# Tuning a minibinder against an Arcicella LytTr protein

The target is a LytTr DNA-binding domain-containing protein from Arcicella.

Target sequence: MNTVNDLSISKLNLYVYKSKIQIDISNIIMLEAQVNYTIIYLKNGKKMMVSKTLKSFEELLLNYRFYRIHRAFLINSEHLQAYDSTLGQARLTNDYTVSTSRRKKEFFEKQMNRASLTSIKALIS

Starting binder sequence: SEEELRRRILAVARRLREASERGASEEEQMAIARELIELLIELARIVGDPHMEEHMRSLRRNLSPSAVSSLIKMAEVYAEQRPSQ

Structure prediction before any mutation:
Amino acid sequence: MNTVNDLSISKLNLYVYKSKIQIDISNIIMLEAQVNYTIIYLKNGKKMMVSKTLKSFEELLLNYRFYRIHRAFLINSEHLQAYDSTLGQARLTNDYTVSTSRRKKEFFEKQMNRASLTSIKALIS
Amino acid sequence: SEEELRRRILAVARRLREASERGASEEEQMAIARELIELLIELARIVGDPHMEEHMRSLRRNLSPSAVSSLIKMAEVYAEQRPSQ
Repeated sequence: MNTVNDLSISKLNLYVYKSKIQIDISNIIMLEAQVNYTIIYLKNGKKMMVSKTLKSFEELLLNYRFYRIHRAFLINSEHLQAYDSTLGQARLTNDYTVSTSRRKKEFFEKQMNRASLTSIKALIS
Repeated sequence: SEEELRRRILAVARRLREASERGASEEEQMAIARELIELLIELARIVGDPHMEEHMRSLRRNLSPSAVSSLIKMAEVYAEQRPSQ
């Protein structure tokens, strides 16, 4: 039996212009919108640019704990190391820092408070 | 060659980033940005990426200072990526 435990190993199949690539979702730190492209930040330090919108990725990753904290950023909570609610800043794996947008801040912080902010604050403290 | 072109793109992107960080004039930054755009068009043609080629041609027509940060980032990622398959 392997249905529940396999979710953490799931992969994305994507095109980078002519090439088909497969990315382990757990290796994705965050995704960043750049016009009609999305830049995928990987744990190994590499970046991939894919001609899909960030909204398309939001839909593809619905069953994973990714959070749209800024109109240009979708972050993987598996890679969230700290969150400063005063500054509205998330620190991620590889020392990436992403600020929440003003519009997204209040909504995101309410979600974090309700579901998982206590556990993240405990890791920070 | 493709590898030489990639190295040139990374070098020009670094020049633009350094100019932006030191607060160089808009004229200097736009001159470097135009150079970077031309190199990206060339790379996109070589690798067979018409979407990127058209995006860069569009940016060339309507280049503004607000595009510098995005251009630098796209150039760095595009020049370094090597889809393995």

All structures, and the effect of each sequence change, come from computer prediction rather than measurement.

## Trial 1: P83A

P83A is predicted to diminish binding. In a loop near the binder's C-terminus, the proline rests against target V16, Y17 and S19, whereas alanine only grazes V16. The ring probably supplies both contact surface and backbone stiffness. The starting design is kept.

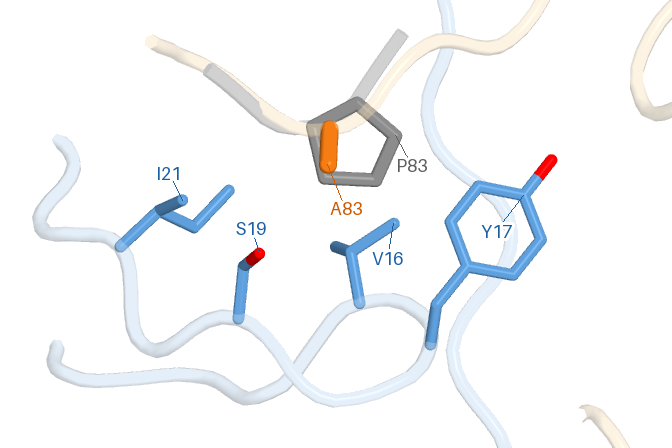
P83A beside target V16, Y17, S19 and I21, with the old side chain gray, the new one orange and target residues blue. Each close-up shows one of several predicted models, with close polar atoms joined by dashes; the discussion ignores those that don't recur across predictions.

## Trial 2: V47Y/H55W

Together, V47Y/H55W are predicted to diminish binding sharply. Binder position 47, in helix 2, still meets target Y17, and position 55, in helix 3, still meets V35 and Y37. However, binder P83 loses its hold on target V16 and S19, so the added bulk may shift how the binder sits. Both swaps are dropped.

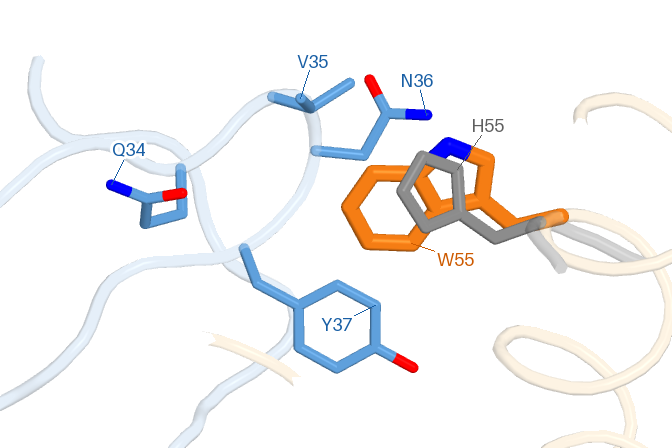
H55W with target Q34, V35, N36 and Y37.

## Trial 3: R6L/G48Q/Y78L

With R6L/G48Q/Y78L, predicted binding falls steeply. The binder adopts a different pose: positions 6 and 78, formerly by target Y17, now lie near S116, and position 48 loses its faint contact with K18. Removing the binder's Y78 ring from target Y17 and M49 could be responsible, though the swaps cannot be separated. None is kept.

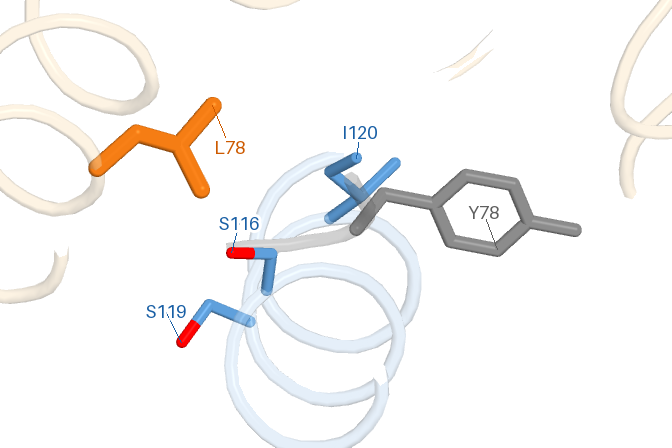
Y78L with target S116, S119 and I120, the old binder laid onto the new pose.

## Trial 4: K73R/V77A

K73R/V77A is predicted to diminish binding greatly and is discarded. No reliable pose emerges. In binder helix 4, K73 originally forms a salt bridge with target E32, while V77 nestles against I39, K47, M48 and M49. Arginine keeps the charge, so shrinking the valine is a plausible but unproven cause.

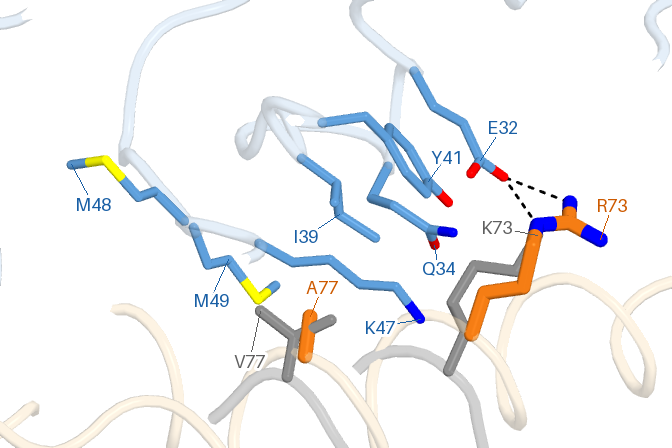
K73R/V77A with target E32, Q34, I39 and M49 among the residues drawn.

## Trial 5: R6A/V47F/M52L

A large predicted loss of binding follows R6A/V47F/M52L, and the model cannot place the binder with confidence. Before the swaps, binder R6 brushes target Y17, V47 leans on it, and M52 lies against Y37 and M49. Either new hydrophobic shape, phenylalanine or leucine, might fit poorly. All three swaps are abandoned.

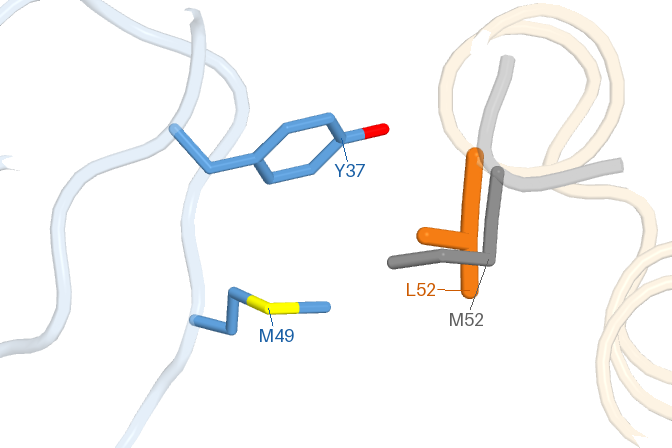
M52L with target Y37 and M49.

## Trial 6: S84D

S84D is predicted to boost binding. Neither serine nor aspartate makes a steady target contact from this spot in the binder's tail, so the contacts do not explain the gain. This variant becomes the best design so far.

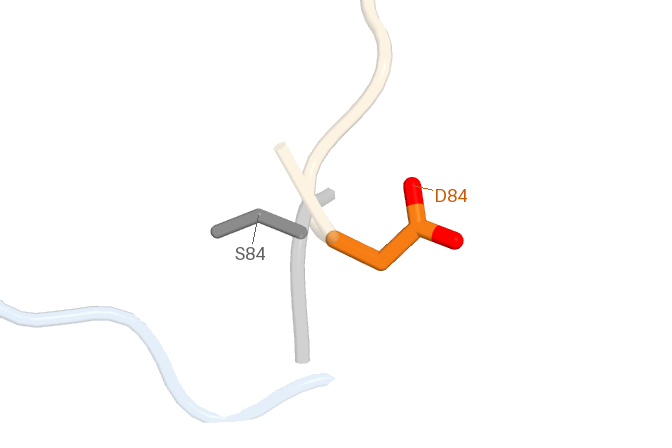
S84D, with no target residue close enough to draw.

## Trial 7: M52I

On its own, M52I is predicted to diminish binding severely. Isoleucine touches target Y37 and M49, but methionine's backbone hydrogen bond with Y37 disappears, as does the contact between binder M74 and target Q34. Branching next to the backbone may be awkward at this point in helix 3. Methionine stays.

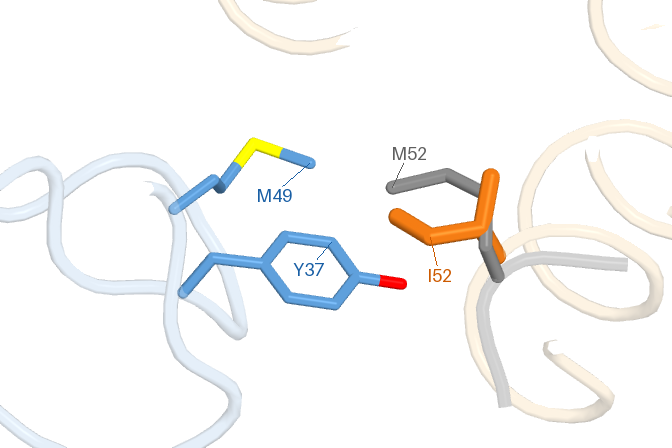
M52I with target Y37 and M49.

## Trial 8: R6E/H51I/H55Q

Predicted binding drops heavily with R6E/H51I/H55Q, which is set aside. Binder position 6 still only skims target Y17. I51 meets target N36 and Y37 without histidine's backbone hydrogen bond, and Q55 retains V35 but loses Y37. Binder D49 trades its contact with target Y17 for a hydrogen bond to Y37, apparently too little compensation for these changes.

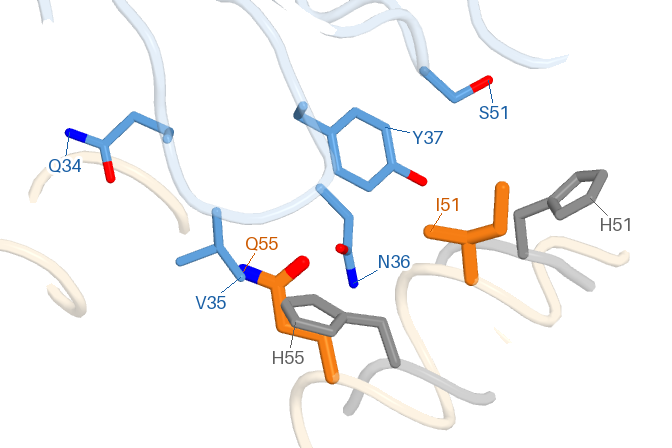
H51I and H55Q with target Q34, V35, N36, Y37 and S51.

## Trial 9: D49N/K73R/M74Q

The combination D49N/K73R/M74Q is predicted to diminish binding markedly, leaving no dependable pose. It alters binder contacts with target Y17 (from D49), E32 (from K73), and Q34 and M49 (from M74). Polar glutamine may be a poor partner for the target's methionine, although any of the swaps could contribute. None carries forward.

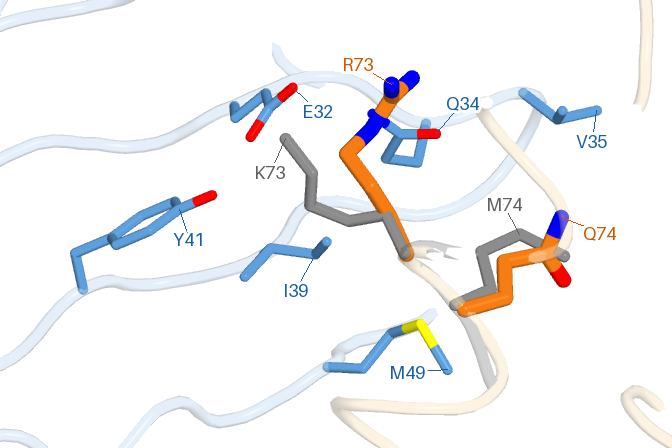
K73R and M74Q laid onto the earlier pose, near target E32, Q34, I39 and M49.

## Trial 10: M52F/S58R

M52F/S58R is predicted to leave binding essentially unchanged. Binder F52 lies against target Y37 and adds M49, though the backbone hydrogen bond is absent. Position 58 has no lasting target contact before or after. An aromatic ring thus seems tolerated at 52, but the best design so far stands.

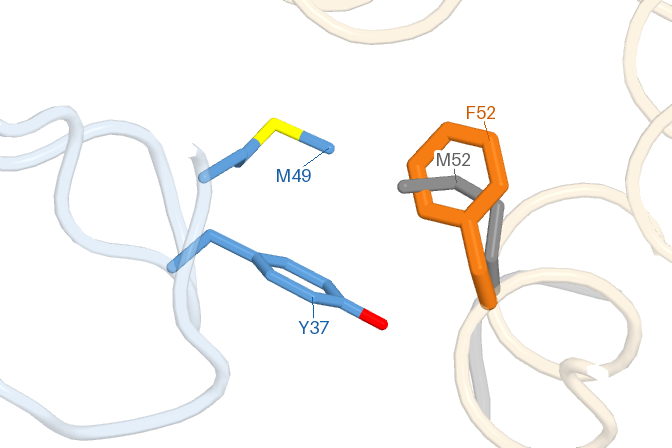
M52F with target Y37 and M49.

## Trial 11: Y78H

Y78H alone is predicted to diminish binding drastically. Binder Y78 sits against target Y17 and M49, and with histidine the model finds no convincing pose. The smaller, more polar ring probably covers this hydrophobic patch poorly, so tyrosine remains.

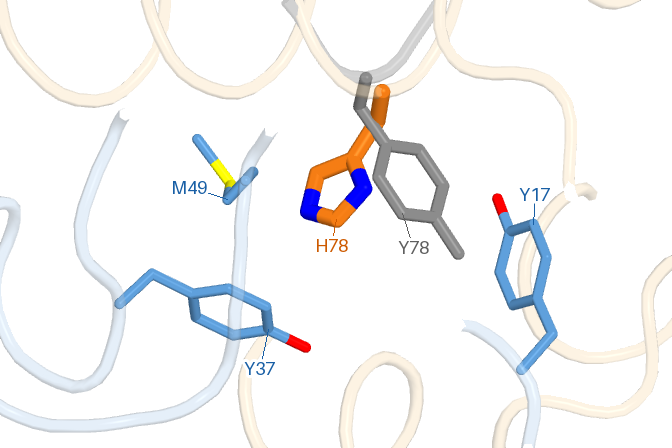
Y78H with target Y17, Y37 and M49.

## Trial 12: R6K/M74W/Y78S

For R6K/M74W/Y78S, the prediction is much diminished binding, with no trustworthy pose. Binder R6 has little contact to lose, but M74 and Y78 both press on target M49. Tryptophan may crowd that site, and serine removes the ring whose importance trial 11 suggests. The swaps are rejected.

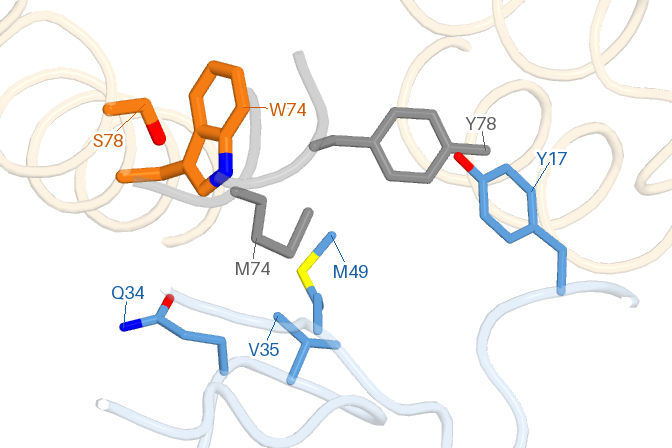
M74W and Y78S laid onto the earlier pose, with target Y17, Q34, V35 and M49.

## Trial 13: M52F/P83D

Pairing M52F/P83D is predicted to diminish binding strongly. Binder F52 contacts target Y37 and M49 and keeps the backbone hydrogen bond, but D83 loses V16 and hardly reaches Y17 and S19. Binder Q81 picks up target V16 and Y17, while M74 loses Q34. Given trials 1 and 10, replacing proline is the likelier cause. Neither swap is retained.

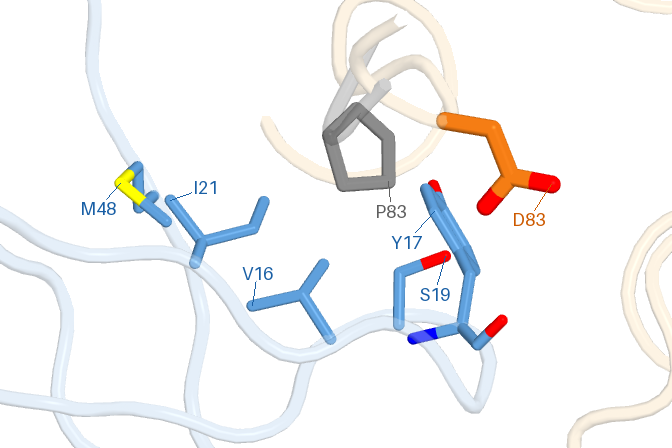
P83D with target V16, Y17, S19, I21 and M48.

## Trial 14: M30V/M52F/H55F

M30V/M52F/H55F is predicted to boost binding. Binder F52 keeps the backbone hydrogen bond to target Y37 and adds contact with M49, while F55 takes over histidine's place against V35 and Y37. Binder K73 also settles against target E32; position 30 makes no steady contact. Two nonpolar rings plausibly suit the target's tyrosine, but credit cannot be divided. All three swaps join S84D in the best design so far.

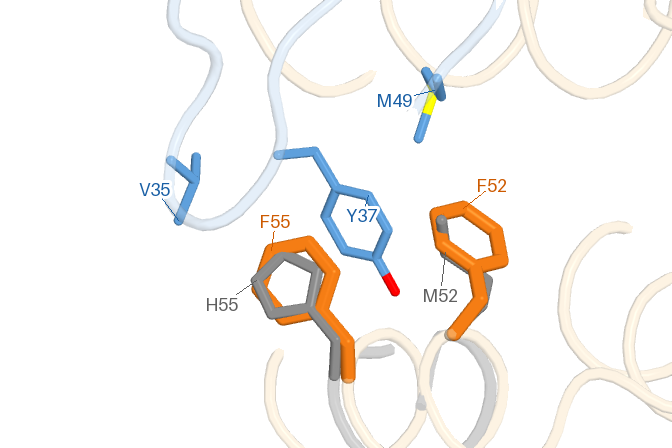
M52F and H55F with target V35, Y37 and M49.

## Trial 15: F55N/K73F

Binding is predicted to diminish steeply with F55N/K73F. Binder N55 hydrogen-bonds to target Y37 but gives up V35. F73 loses the E32 salt bridge and reaches Y41 and K47, while binder V77 slips off target M48. Less hydrophobic cover at 55 or excess bulk at 73 could be the reason. Both swaps are dropped.

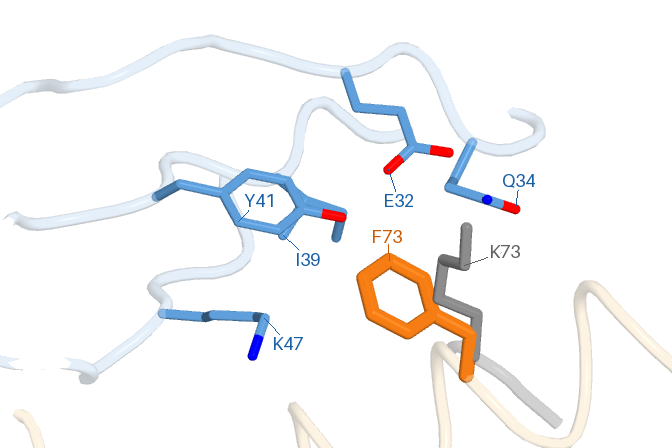
K73F with target E32, Q34, I39, Y41 and K47.

## Trial 16: Q81K

The single swap Q81K is predicted to diminish binding substantially, and its pose is uncertain. From the binder's tail, Q81 hydrogen-bonds to the backbone of target M49. Lysine may fare badly because it brings a positive charge close to hydrophobic residues and target K47. Glutamine stays.

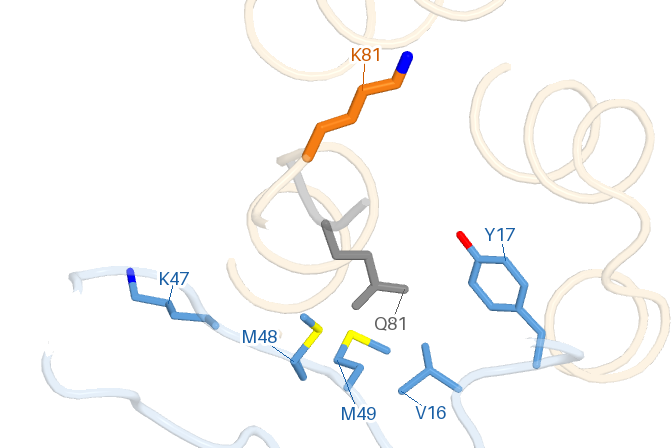
Q81K laid onto the earlier pose, with target V16, Y17, K47, M48 and M49.

## Trial 17: K73L/Q81M

K73L/Q81M is predicted to boost binding. Binder L73 gives up the salt bridge to target E32 but still lies against Q34 and I39. M81 exchanges a hydrogen bond for contact with target V16, Y17, M48 and M49, and binder P83 gains M48. Broader hydrophobic packing appears to outweigh the two lost polar links, though neither swap is tested alone. Both enter the best design so far.

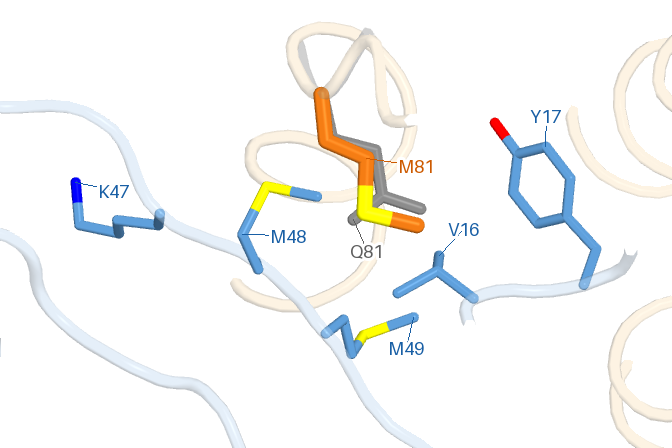
Q81M with target V16, Y17, K47, M48 and M49.

## Trial 18: S70A

S70A makes little difference to predicted binding. Serine, in binder helix 4, hydrogen-bonds to target Q34, which alanine merely brushes. That bond seems to contribute little, and the swap is not adopted.

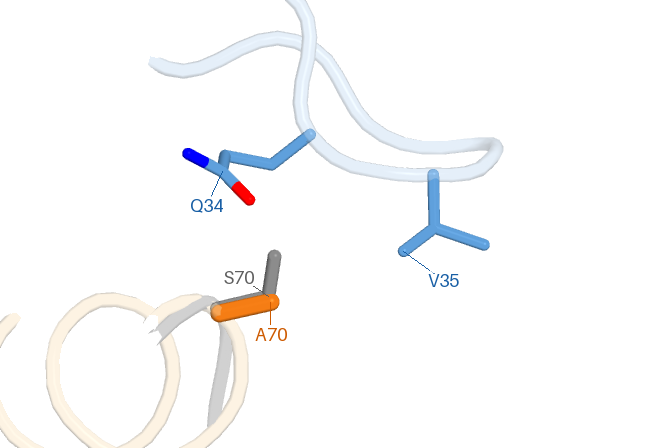
S70A with target Q34 and V35.

## What the target favors

The best design overall comes from trial 17 and carries M30V/M52F/H55F/K73L/Q81M/S84D. It has a confidently modelled interface and is predicted to bind far better than the start.

Final binder sequence: SEEELRRRILAVARRLREASERGASEEEQVAIARELIELLIELARIVGDPHFEEFMRSLRRNLSPSAVSSLILMAEVYAEMRPDQ

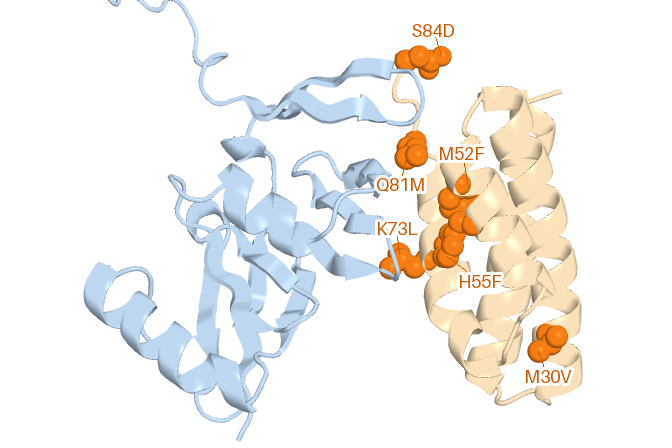
The final complex, with the target pale blue, the binder pale orange and side chains that differ from the start as orange spheres.

The predictions favor hydrophobic side chains of suitable shape on the target's strands and neighboring loops. Binder F52 and F55 cover target V35, Y37 and M49. Along helix 4, L73, M74 and V77 supply medium-sized nonpolar groups around target Y37, I39 and M49, while Y78 spans Y17 and M49. In the tail, M81 and P83 cover target V16, Y17 and M48. Binder V47 and D49 also flank target Y17, and aspartate is favored at 84 for reasons the contacts leave unclear.

The target's E32 need not have a salt bridge, and its hydrogen bond from Q34 to binder S70 appears dispensable. The clearest swaps to avoid, each predicted to diminish binding alone, are M52I, Y78H, Q81K and P83A. Aromatics at binder positions 47, 73 or 74, tryptophan at 55, arginine at 73 and alanine at 77 also warrant caution, although they fare poorly only in combinations and are never tested singly.